# Antibody Fv design against a DUF6647 domain-containing protein

The target was a DUF6647 domain-containing protein from Paracoccaceae.

Target sequence: MRSSAAALALSLCLAPPALAGSCAGMGDLLTFIEAEGGYSVPSDCPTVDRSDLLASVPALRSQVGAFIPATGHILLAHDLDTDSTLGRSYLLHELVHAAQYRSGAQLHVRCEGELEREAYRLQTSWLRQKGEFREAMLLDWAADALGRCPGDKMAMDY

Starting Fv, with heavy (HC) and light (LC) chains each numbered sequentially: VH: EVQLQQSGPELVKPGASVKVSCKASGYLLTESLDYWVKQSHGKSLEWIGYIQSQAGKTSYNQKFKGKATLTVDKSSSTAFMHLNSLTSEDSAVYYCARMESEDGKITFYWGQGTSVTVSS VL: DIVLTQSPASLAVSLGQRATISCKASQSLRSYLVSLENWYQQKPGQPPKLLIYAASIRTSAIPARFSGSGSGTDFTLNIHPVQEEDAATYYCQQETSTPSTFGGGTKLEIK

All structures and binding outcomes described here came from computation, and none was measured.

## 1. HC S32N and LC S60N

Introducing HC S32N and LC S60N was predicted to be neutral. HC residue 32 only grazed target M137 as either serine or asparagine. LC N60 brushed target M156 and D157, whereas the serine had made no stable contact. These polar exchanges were probably too peripheral to matter, and the starting Fv remained the template, the best design so far.

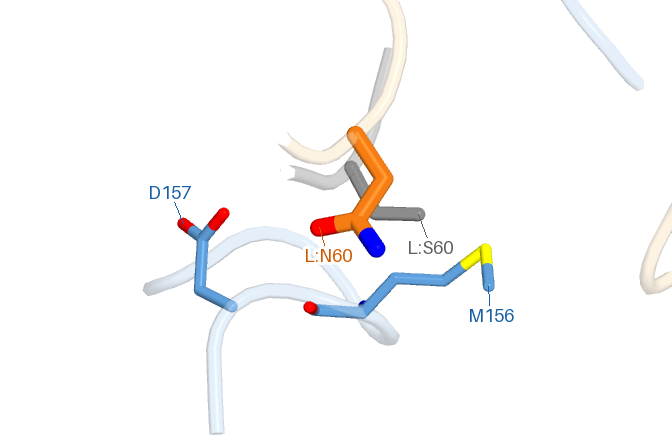
LC S60N near target M156 and D157, with the old side chain gray, the new one orange and target residues blue. Here and below, any dashes link polar atoms that lie close in one sampled model; only those that persist from model to model count as bonds in the text.

## 2. HC L33N, LC L29I and LC L33Y

The design carrying HC L33N, LC L29I and LC L33Y was predicted to bind more weakly and was discarded. In CDR-H1, leucine had rested against target R134 and M137, but asparagine kept only R134, and HC I106 also lost target M137. LC residue 29 remained out of contact, while LC Y33 retained target Q63 and E116. Reduced nonpolar cover over the methionine was a plausible cause.

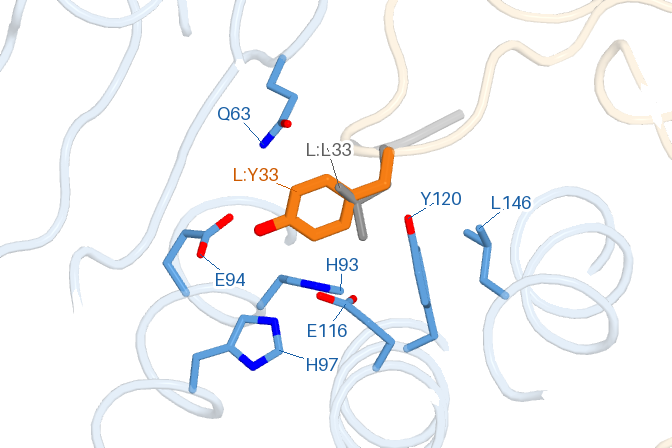
LC L33Y with target residues including Q63 and E116.

## 3. HC Y50T and LC S28D

Together, HC Y50T and LC S28D were predicted to impair binding, so neither was kept. The CDR-H2 tyrosine had lain against target R134, a contact the shorter threonine lost. LC residue 28 had no stable partner in either form. New contacts with target A155 and M156 apparently failed to offset losses around R134, M137, L138 and A142.

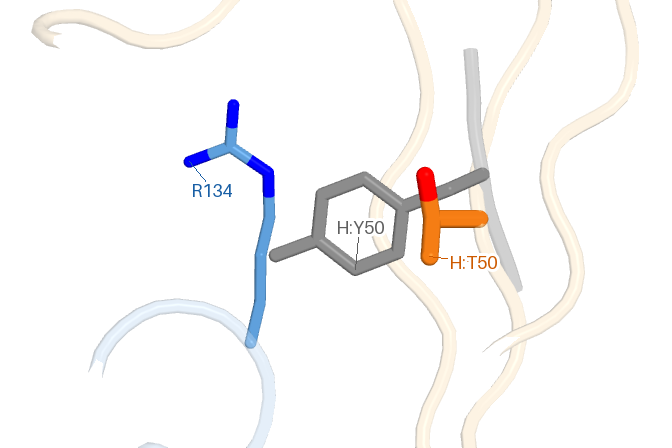
HC Y50T beside target R134.

## 4. HC Y50R, HC F108R and LC Y32W

The combination of HC Y50R, HC F108R and LC Y32W was predicted to be strongly deleterious, and the template stood. Previously, HC Y50 had met target R134, HC F108 had met target W141, and LC Y32 had sat among target G65, Y90, H93 and E94. The edited Fv could not be placed reliably, so charge repulsion, lost aromatic packing and crowding by tryptophan remained conjectures.

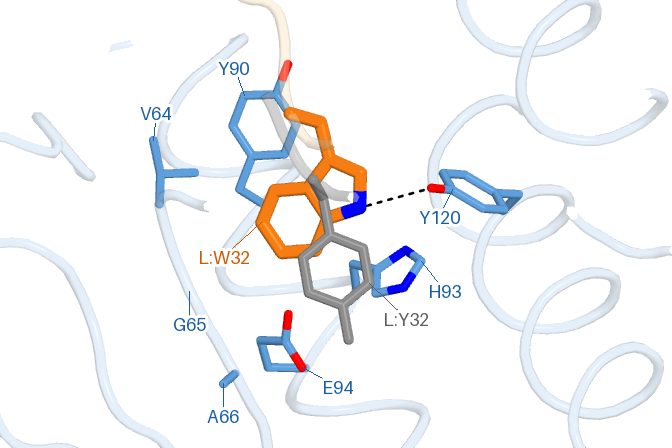
LC Y32W with target residues including Y90, H93 and Y120.

## 5. HC M99F, LC S31Q and LC L36F

With HC M99F, LC S31Q and LC L36F, the Fv was predicted to bind more tightly and became the template. In CDR-H3, phenylalanine offered a rigid ring to the same hydrophobic target residues, M137, L138 and W141. In CDR-L1, glutamine replaced a glancing serine, reaching target L86 and hydrogen bonding to Y90. LC F36 kept target L138 and added L139. Fuller packing and the new bond may both have helped, but no edit was tested alone.

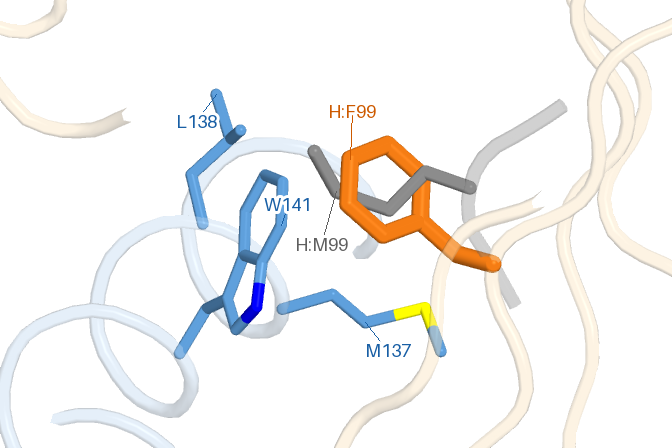
HC M99F against target M137, L138 and W141.

## 6. HC K57P and HC S101G

HC K57P with HC S101G left predicted binding essentially unchanged, and neither was retained. In this template the CDR-H2 lysine only skimmed target G131 and F133, and proline made no lasting contact. HC residue 101 stayed marginal to target M137. Both positions seemingly had little to lose.

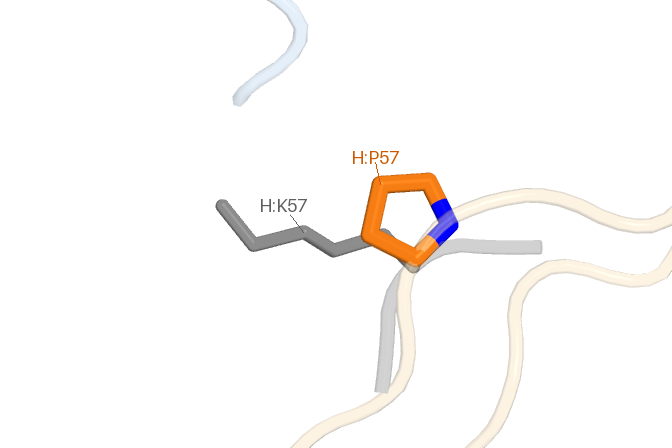
HC K57P, with the old binder superimposed on the new pose and no target residue close enough to draw.

## 7. LC F36W and LC A54S

The pair LC F36W and LC A54S was predicted to be neutral and was not adopted. Tryptophan preserved packing with target L138 and L139 and extended to A142, which LC residue 54 touched only lightly before and after. This hydrophobic patch appeared to accommodate a larger ring without rewarding it.

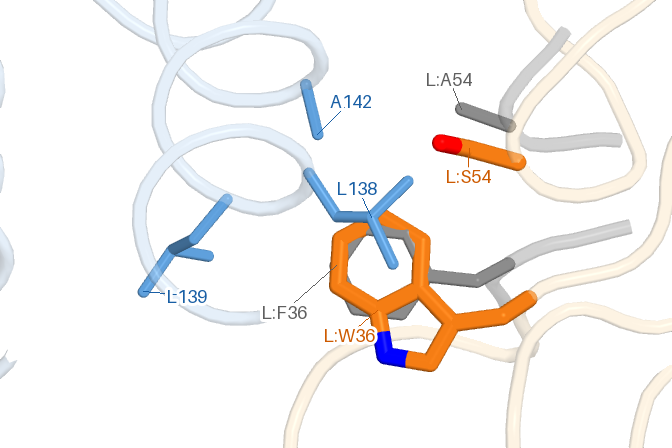
LC F36W and LC A54S near target L138, L139 and A142.

## 8. HC L33F and LC T98Q

HC L33F and LC T98Q were predicted to be deleterious together and were dropped. Phenylalanine added target F133 to the leucine's partners, but HC Q52 lost its own contact with that residue. In CDR-L3, glutamine largely gave up the threonine's packing against target R134. Either displacement of a neighbor or looser enclosure of the arginine could have been responsible.

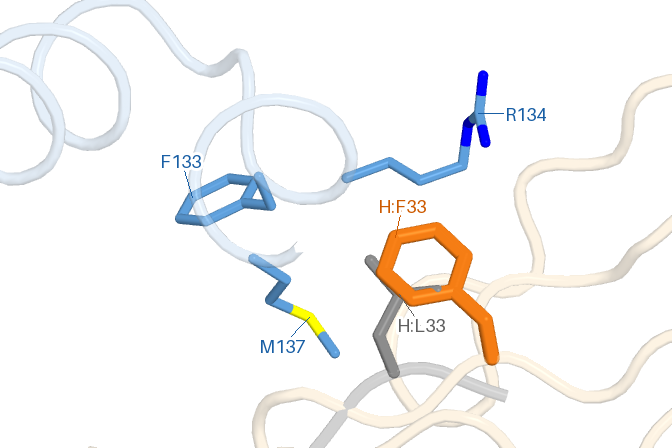
HC L33F with target F133, R134 and M137.

## 9. LC Y32H, LC F36L and LC R58G

A design bearing LC Y32H, LC F36L and LC R58G was predicted to bind about as tightly as the template, which stayed. Histidine kept target Y90, lost packing with V64 and hydrogen bonded to H93 and E94. Leucine relinquished target L139, while LC residue 58 was unengaged throughout. Polar gains may have balanced the reduced packing.

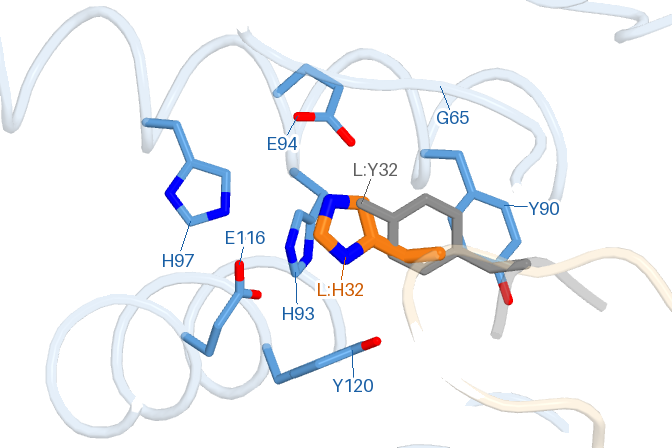
LC Y32H among target residues including Y90, H93 and E94.

## 10. HC S101H and LC I57F

Adding HC S101H and LC I57F was predicted to improve binding, and both were carried forward. The CDR-H3 histidine lay against target D140, whereas serine had scarcely reached M137. The CDR-L2 phenylalanine contacted target A145, as isoleucine had. Elsewhere, HC K57 formed a salt bridge with target E132 and HC F108 reached target Y158. The larger side chains plausibly filled more of the interface, although their contributions could not be separated.

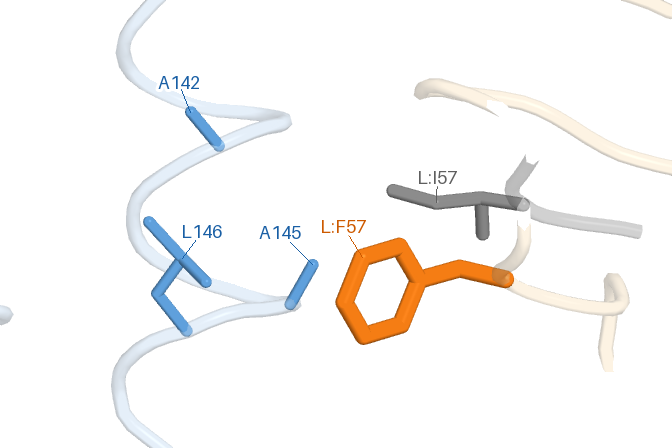
LC I57F near target A142, A145 and L146.

## 11. HC E31Y, HC F108Y and LC Y53V

The edits HC E31Y, HC F108Y and LC Y53V were predicted to be beneficial, giving a new template. HC Y31 traded a salt bridge with target R128 for packing against R128 and F133, and HC Q52 gained hydrogen bonds to the nearby target backbone. However, HC Y108 lost its hold on target W141, D157 and Y158. The LC framework valine kept only target W141, forfeiting hydrogen bonds to D144 and R148. Gains around target F133 may have outweighed these losses, but the contacts alone did not settle this.

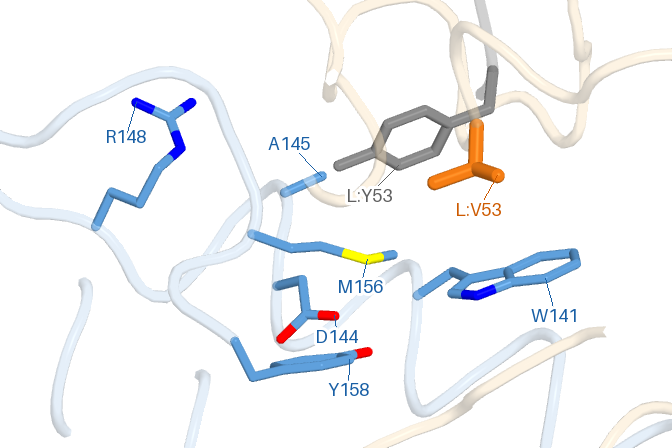
LC Y53V with target residues including W141, D144 and R148.

## 12. HC T30A, HC K105M and HC I106W

After HC T30A, HC K105M and HC I106W, the Fv was predicted to bind far more weakly and was rejected. HC I106 had fitted against target M137, D140 and W141, with a backbone hydrogen bond to Y158. Tryptophan bonded to target D140 and W141 but lost M137 and Y158. HC M105 also lost target Y158, HC A30 shed a faint contact with target F133, and HC H101 released target R128. The bulky indole may have unseated CDR-H3.

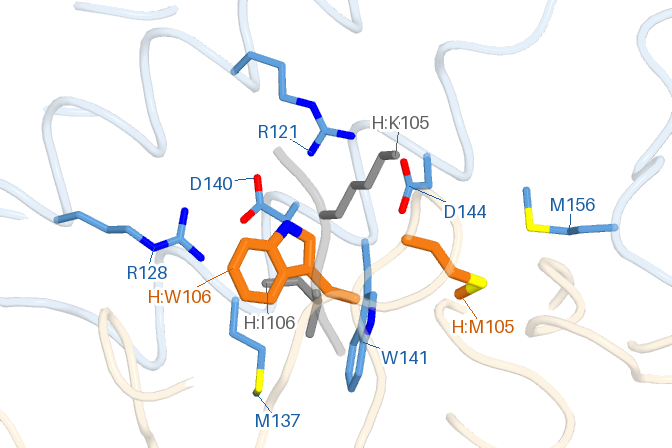
HC I106W and HC K105M with target residues including M137, D140 and W141.

## 13. LC F57T and LC R58Y

LC F57T and LC R58Y were predicted to impair binding severely, leaving the template in place. By now LC F57 nestled among target D144, A145, R148, M154, A155 and M156, which the small threonine at most grazed. LC Y58 retained the backbone pairing with target M156 but not M154. Loss of the buried ring seemed the likelier cause, though the edits were not separated.

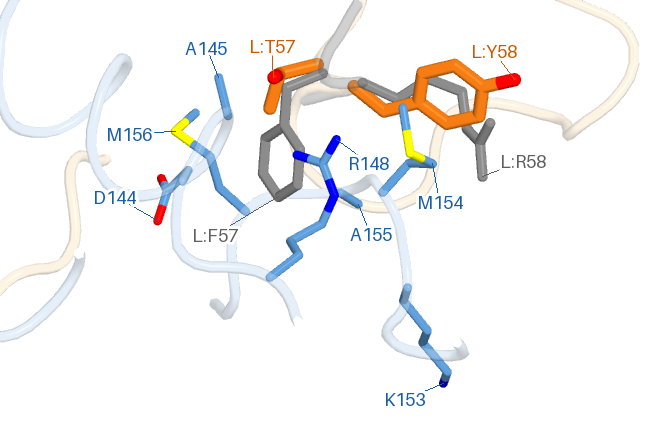
LC F57T and LC R58Y with target residues including A145, R148, M154 and M156.

## 14. HC Y31E, HC I106L and LC V53Y

Much weaker binding was predicted for HC Y31E, HC I106L and LC V53Y, and none was kept. The reversions restored the salt bridge with target R128 and hydrogen bonds to D144 and R148. Meanwhile, HC L106 lost target M137 and Y158, HC Y35 lost packing with target R134, and HC Q52 lost its bonds to the target backbone. Alongside design 12, this suggested that isoleucine's shape mattered, although the reversions may have contributed.

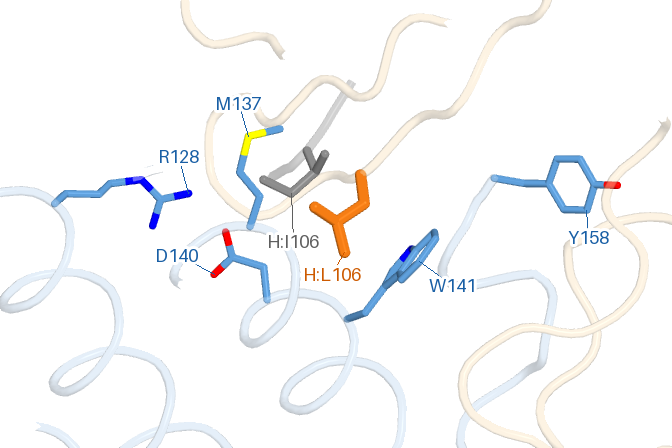
HC I106L with target R128, M137, D140, W141 and Y158.

## The resulting Fv and the target's preferences

Design 11 was the best overall, combining the edits of designs 5, 10 and 11. It was predicted to bind far more tightly than the starting Fv, with a confidently modelled interface.

Final Fv: VH: EVQLQQSGPELVKPGASVKVSCKASGYLLTYSLDYWVKQSHGKSLEWIGYIQSQAGKTSYNQKFKGKATLTVDKSSSTAFMHLNSLTSEDSAVYYCARFEHEDGKITYYWGQGTSVTVSS VL: DIVLTQSPASLAVSLGQRATISCKASQSLRQYLVSFENWYQQKPGQPPKLLIVAASFRTSAIPARFSGSGSGTDFTLNIHPVQEEDAATYYCQQETSTPSTFGGGTKLEIK

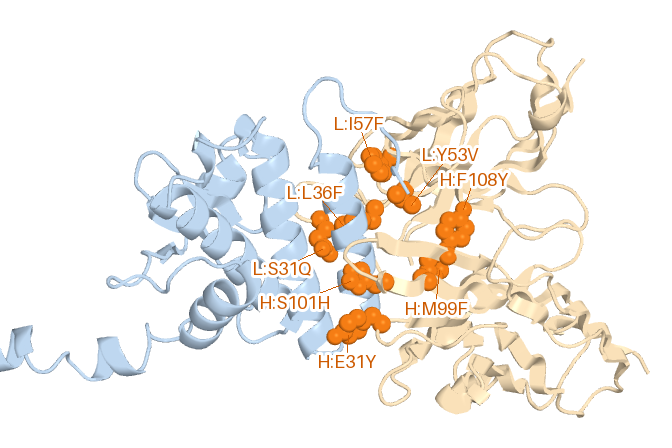
The final complex, with the target pale blue, the binder pale orange and side chains differing from the start as orange spheres.

The predictions favored hydrophobic cover along the target helix from F133 to L146, although edits were always judged in groups. HC F99 and the branched HC I106 covered target M137 and W141. LC F36 covered target L138 and L139, with tryptophan or leucine also tolerated. Aromatic rings suited both ends: HC Y31 against target R128 and F133, and LC F57 between the helix and target M154 to M156.

Polar contacts complemented this packing. Target R134 was enclosed by HC L33, Y35 and Y50 and paired with the acidic LC E95. Near target Y90, the preferred side chains could both pack and hydrogen bond, namely glutamine at LC 31 and tyrosine or histidine at LC 32.

The predictions disfavored designs that replaced HC L33, Y50 or I106, or shrank LC F57, and extra bulk or hydrogen bonds did not reliably compensate for a disturbed fit.